The target is ribonuclease VapC from the TACK group of archaea, or possibly one domain of it.

Target sequence: MIVVDASALTAFFLREEGWRGLAPYMVRTVSVDHVVKEFYNAVWKALVLRGRISGREAAGVLRLFRRYLAKNMELRDERLYIDEAYSIAVRRRITIYDALYIALAREEKLPLLTLDERQAEAARMEGVETINPATG

The starting binder is a nanobody: EVQLVESGGGLVKPGGSLRLSCAASGFTSQFLIKFWFRQAPGKEREFVSAIEDDDVQVYADSVKGRFTISRDNAKNSLYLQMNSLRAEDTAVYYCVTFDFGSSSGPFYWGQGTLVTVSS

Predicted structure:
Amino acid sequence: MIVVDASALTAFFLREEGWRGLAPYMVRTVSVDHVVKEFYNAVWKALVLRGRISGREAAGVLRLFRRYLAKNMELRDERLYIDEAYSIAVRRRITIYDALYIALAREEKLPLLTLDERQAEAARMEGVETINPATG
Amino acid sequence: EVQLVESGGGLVKPGGSLRLSCAASGFTSQFLIKFWFRQAPGKEREFVSAIEDDDVQVYADSVKGRFTISRDNAKNSLYLQMNSLRAEDTAVYYCVTFDFGSSSGPFYWGQGTLVTVSS
Repeated sequence: MIVVDASALTAFFLREEGWRGLAPYMVRTVSVDHVVKEFYNAVWKALVLRGRISGREAAGVLRLFRRYLAKNMELRDERLYIDEAYSIAVRRRITIYDALYIALAREEKLPLLTLDERQAEAARMEGVETINPATG
Repeated sequence: EVQLVESGGGLVKPGGSLRLSCAASGFTSQFLIKFWFRQAPGKEREFVSAIEDDDVQVYADSVKGRFTISRDNAKNSLYLQMNSLRAEDTAVYYCVTFDFGSSSGPFYWGQGTLVTVSS
């Protein structure tokens, strides 16, 4: 089981560069409930701001993600991690949103799957193992 | 409905070979990734190999050079050739697919086939 942040989740479901390398890790994942908002916002950006996908494609991606949430992903209440996330965010000069994933991974003693190198570096500094399929 | 049926498991001596097969049906999408996963007694499921629609093959480090994944799209079949088998390869092997177009969910699992490597 692995913690996923919004970067990995978005890349997988929107099939961004490197998404295929994420697939082996996506079978059983955990995240903070905040990731759902981040994912929906990423789909909205891809449709509305960037025009990378059609409305039909966006609807299909969201249907797939809802089924994924029901079968393959566990969500944790961000409030259980928010104080630790704040401390991490201060120490590593990252957002609290990003630090929530690190706090979860640290508390649950799970690796963090991320494609965001700044996220990965902060996680390693907090003693969290990181997985980035592009580097192996 | 997607159905995956593994076969070809069995008992084999260390250093031996075995070929696993997976028959797949019910797929409607061209964007499929096909996997082999395994679960040793008392351990979590682990990734073994994947093959993508463009024939890019991926292997776990523990099996690289010994296992070969292949497919036959005309027969909707996935294969795993396992050579130089070791005791640590003893596990239930699962055929797994990812289907972006499925209404039932993104990942499908077969029932598994048991491979035992033992003297």

The site is largely helical, with hydrophobic target residues such as F12, W19, V27 and L64 alongside basic R15, R20, R67 and K71. Numbering is sequential along each chain, not by an antibody scheme. All structures and binding outcomes here are computed, not measured.

Each mutant is made from and compared with the reference, the best design so far. Swaps are always in the binder.

## Mutant 1

Q: V58 in CDR2 has no steady target contact. What does V58R do?

A: Predicted affinity increases, and the swap is kept. R58 only grazes target G21, while binder E44 gains a hydrogen bond to the backbone of target M1. These contacts do not clearly explain the gain.

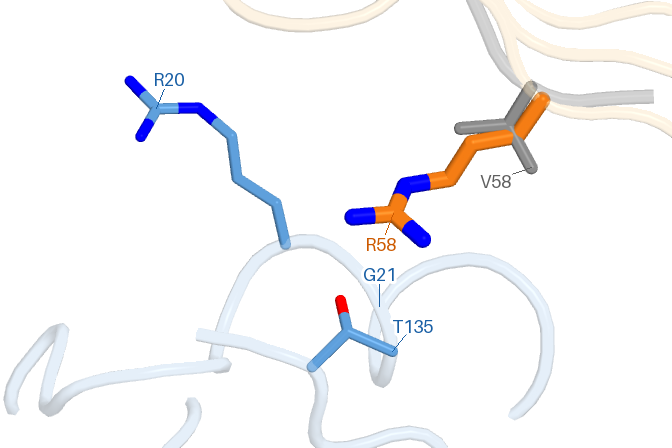
V58R near target R20, G21 and T135, with the old side chain gray, the new one orange and target residues blue. These views use one predicted model apiece and draw its polar contacts as dashes; the text counts only contacts that most of the models share.

## Mutant 2

Q: P106 in CDR3 rests against target L64. How does P106L fare?

A: It is predicted to be beneficial and joins the reference. L106 meets target F13 and Y68, and binder L32 now contacts target W19. Leucine probably reaches this aromatic patch better than proline.

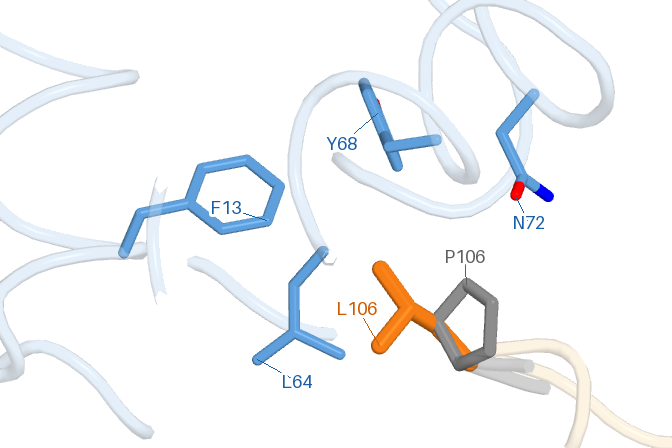
P106L with target F13, L64, Y68 and N72.

## Mutant 3

Q: In CDR3, F100 contacts target F12, R15, W19 and L64, and L106 contacts target F13 and Y68. What follows from F100W plus L106V?

A: The pair ranks lower and is dropped. W100 adds target F13, V106 keeps only Y68, and binder S103 gains a backbone hydrogen bond to target R67. Binder L32 and F98 both lose target W19, so disturbed packing may be the cost, though neither swap can be singled out.

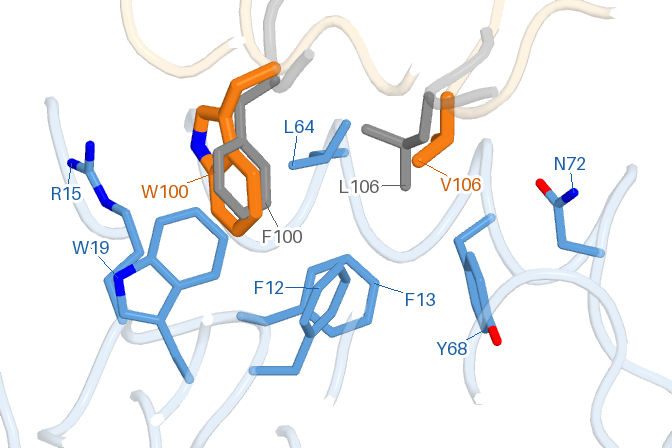
F100W and L106V with target F12, F13, R15, W19, L64, Y68 and N72.

## Mutant 4

Q: L32 in CDR1 lies against target W19. What is the effect of L32D?

A: Predicted affinity decreases, so leucine stays. D32 finds no steady partner, apparently giving up a hydrophobic contact for nothing in return.

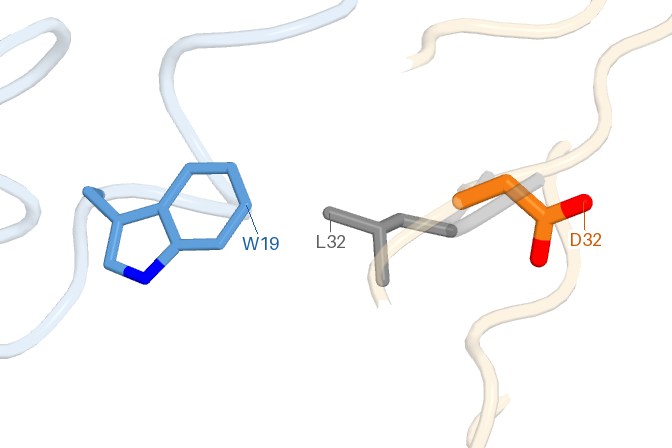
L32D with target W19.

## Mutant 5

Q: F107 in CDR3 sits against target M26 and V27. What does F107Y do?

A: This mutant is predicted to bind more tightly and becomes the reference. Y107 keeps both contacts and hydrogen-bonds to the backbone of target A23, while binder F100 gains target F13. The added hydroxyl likely anchors a ring that already fits.

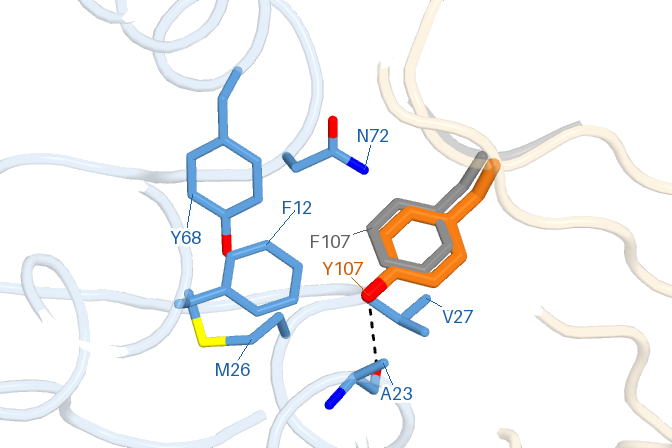
F107Y with target F12, A23, M26, V27, Y68 and N72.

## Mutant 6

Q: Binder R58 lightly brushes target G21. How does R58T compare?

A: The predicted loss is large, and arginine stays. T58 has no steady contact, and the bond from binder E44 to target M1 disappears. That bond accompanies arginine but neither valine nor threonine, which hints at an indirect effect, though the size of the loss is unexplained.

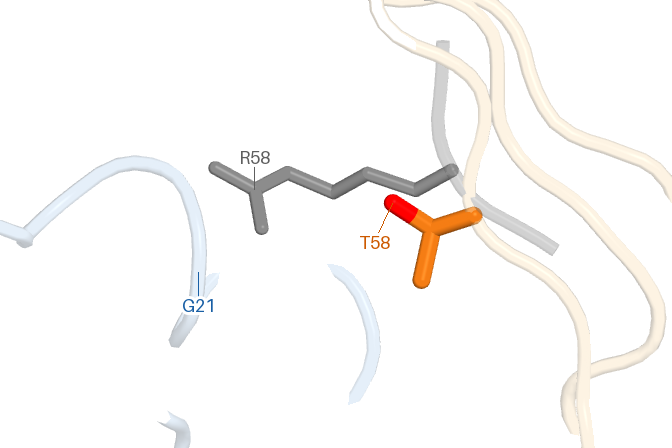
R58T with target G21.

## Mutant 7

Q: Binder Y107 contacts target M26 and V27 and bonds to the A23 backbone. What happens with Y107W?

A: It ranks far lower and is discarded. W107 retains the packing but loses the hydrogen bond. Phenylalanine also lacks that bond, so the steep drop may reflect tryptophan's bulk as well.

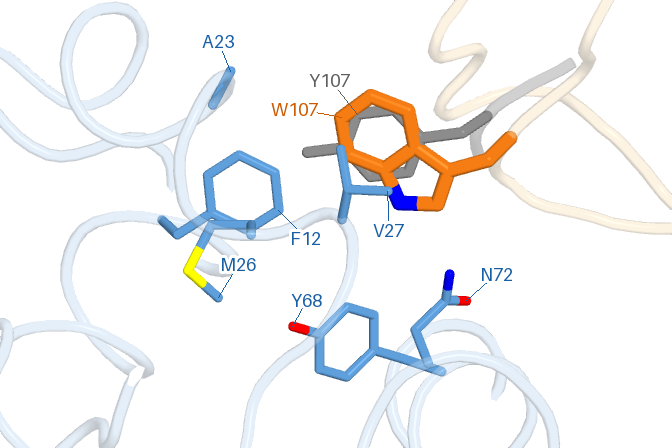
Y107W with target F12, A23, M26, V27, Y68 and N72.

## Mutant 8

Q: Binder F100 touches target F12, F13, R15, W19 and L64, while Y107 engages target A23, M26 and V27. What do F100N and Y107G do together?

A: Predicted affinity decreases sharply, and neither is kept. The binder cannot be placed reliably, so its new contacts are unknown. Removing both rings probably strips away much of the hydrophobic interface, but their shares cannot be separated.

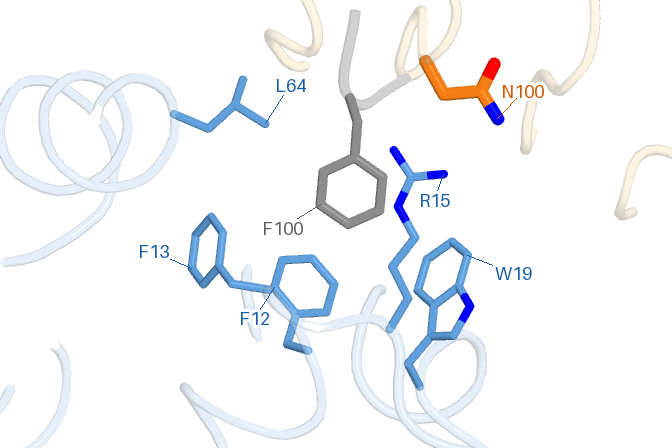
F100N, laid onto the earlier design's pose, with target F12, F13, R15, W19 and L64.

## Mutant 9

Q: Binder Y107 spans target A23, M26 and V27. How does Y107I fare?

A: It is predicted to be strongly deleterious, so tyrosine remains. The modelled binding position is too uncertain to read contacts from. Hydrophobicity alone seems insufficient, as isoleucine offers neither a flat ring nor a hydroxyl.

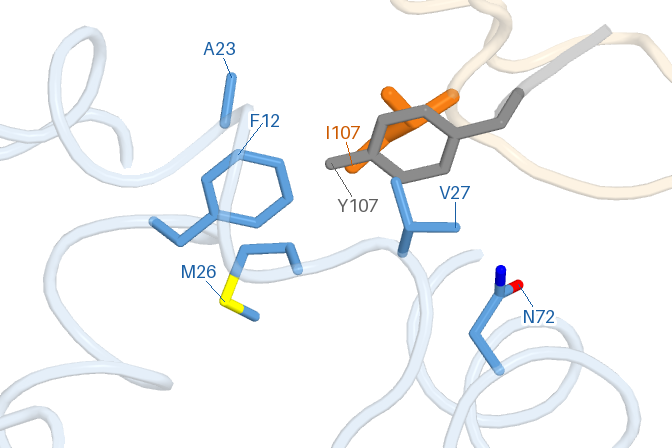
Y107I with target F12, A23, M26, V27 and N72.

## Mutant 10

Q: S103 in CDR3 makes marginal contact with target R67. What does S103G change?

A: The swap is predicted to be neutral and is not adopted. Binder G103 and G101 form backbone hydrogen bonds to R67, and binder E44 gains a salt bridge to target R28. These bring no evident benefit, but the serine side chain appears dispensable.

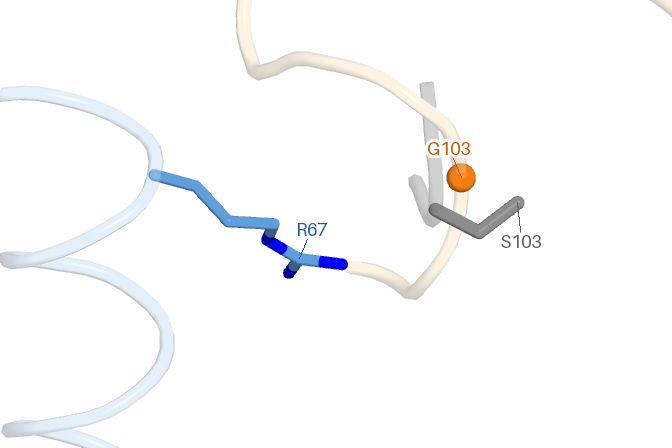
S103G with target R67.

## Mutant 11

Q: Binder L106 nestles against target F13 and Y68. What is the effect of L106Y?

A: The mutant is predicted to bind far more weakly, and leucine is retained. Y106 loses both partners and only skims target R67. Tyrosine is probably too large for the space leucine fills.

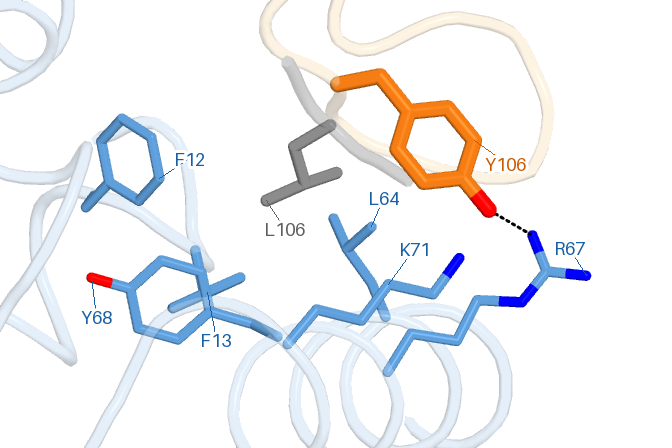
L106Y with target F12, F13, L64, R67, Y68 and K71.

## Mutant 12

Q: F35 in CDR1 covers target A23 and P24. How does F35M compare?

A: It ranks about the same, so the reference stands. M35 keeps only P24, and binder L32 loses target W19. A flexible hydrophobic side chain seems an adequate substitute for this ring.

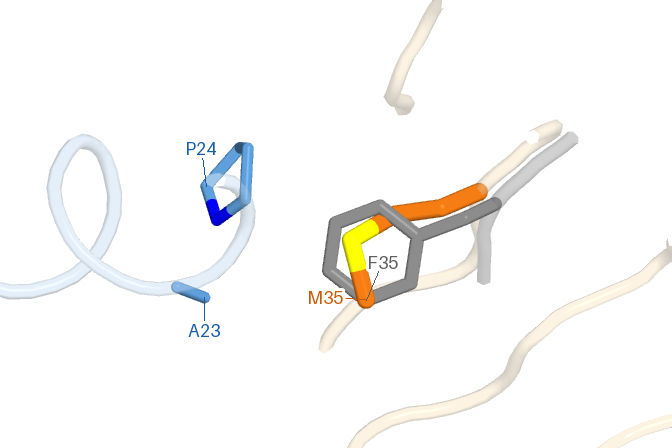
F35M with target A23 and P24.

## Mutant 13

Q: F31 in CDR1 has no steady target contact, and G105 in CDR3 grazes target K71. What follows from F31P plus G105N?

A: The result is a predicted gain, and both swaps are carried forward. N105 hydrogen-bonds to K71, while P31 still has no steady partner. The new bond may help, or proline may stiffen CDR1, but neither swap is tested alone.

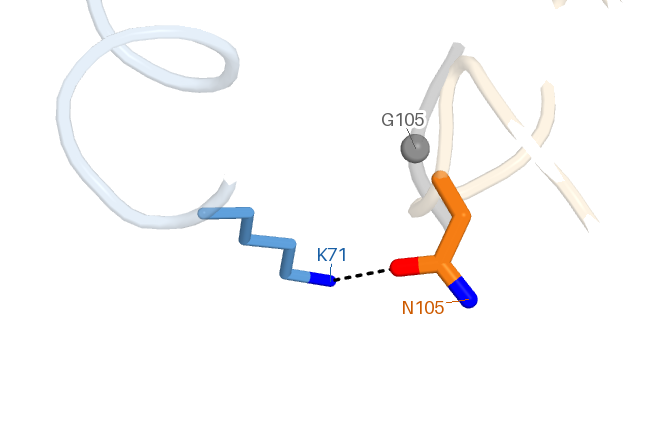
G105N with target K71.

## Mutant 14

Q: S102 in CDR3 just reaches target R67. What does S102A do?

A: Predicted affinity is essentially unchanged, and serine stays. A102 makes the same faint contact, suggesting that the hydroxyl contributes little.

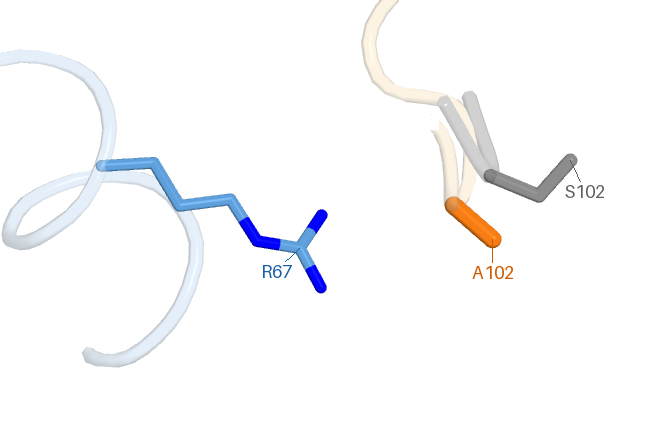
S102A with target R67.

## Mutant 15

Q: I33 in CDR1 leans on target W19 and R20. How does I33V fare?

A: It is predicted to be deleterious and is left behind. V33 keeps R20 but loses W19, probably because valine, one carbon smaller, falls short of the ring.

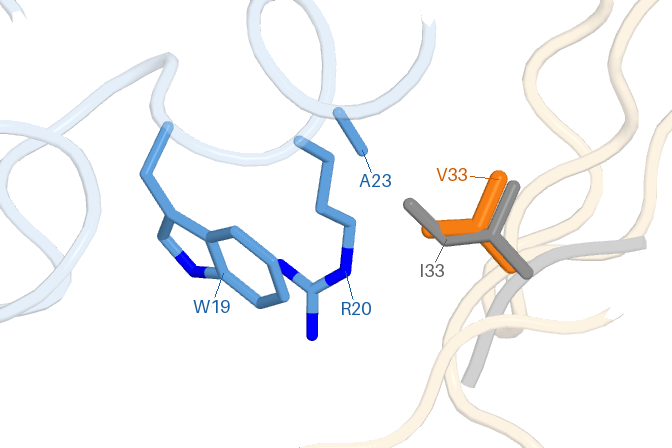
I33V with target W19, R20 and A23.

## Mutant 16

Q: Binder L32 contacts target W19. What happens with L32E?

A: The mutant ranks about level with the reference, which keeps leucine. E32 trades W19 for a salt bridge to target R15, and binder S104 gains a backbone hydrogen bond to target R67. Glutamate's extra length plausibly allows a compensating charge pair that aspartate cannot make.

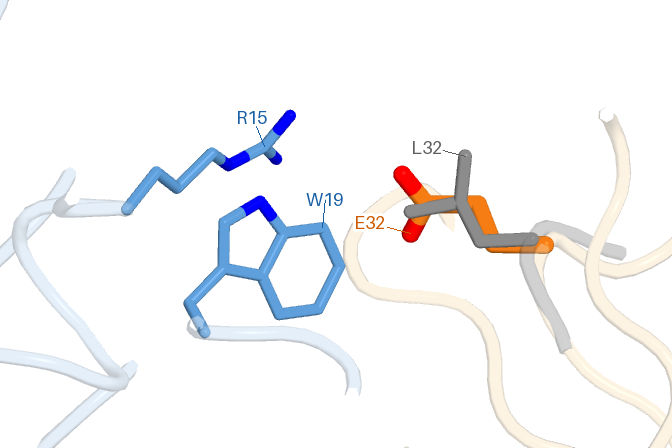
L32E with target R15 and W19.

## Mutant 17

Q: S104 in CDR3 makes a backbone hydrogen bond to target K71. What is the effect of S104D?

A: It is predicted to be neutral and is not kept. D104 loses the bond and only brushes K71. General attraction to this basic patch may offset the loss, though no salt bridge forms.

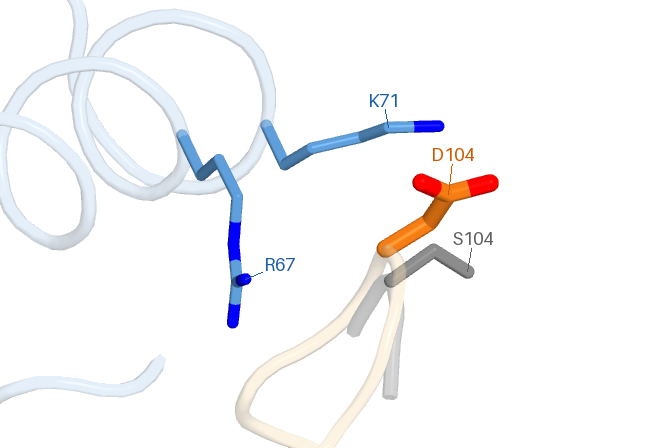
S104D with target R67 and K71.

## The final design

The best design is mutant 13, which carries F31P, V58R, G105N, P106L and F107Y. It ranks far higher than the start, and its interface is predicted with confidence.

Final sequence: EVQLVESGGGLVKPGGSLRLSCAASGFTSQPLIKFWFRQAPGKEREFVSAIEDDDVQRYADSVKGRFTISRDNAKNSLYLQMNSLRAEDTAVYYCVTFDFGSSSNLYYWGQGTLVTVSS

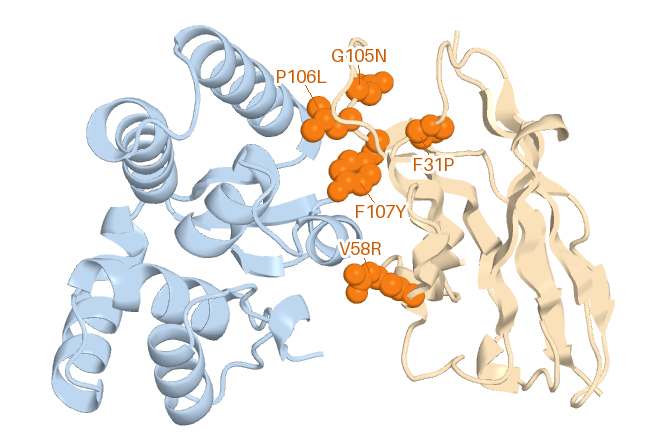
The final complex, with the target pale blue, the binder pale orange and the side chains that differ from the start as orange spheres.

## What this target wants

The predictions favor a closely fitted hydrophobic CDR3. Binder F100 sits among target F12, F13, R15, W19 and L64, although it is never swapped alone. Position 107 does best with tyrosine, which covers target M26 and V27 and bonds to the A23 backbone. Leucine is favored at 106, even though its packing is not retained in the final model.

Elsewhere, the predictions favor isoleucine at 33 to reach target W19, leucine or glutamate at 32, and arginine at 58 for unclear reasons. P31 and N105 are supported only as a pair. Binder positions 102 to 104 tolerate the small side chains tried, and 35 accepts methionine.

The swaps to avoid are tryptophan or isoleucine at 107, tyrosine at 106, threonine at 58, valine at 33 and aspartate at 32, along with the pairs F100W with L106V and F100N with Y107G.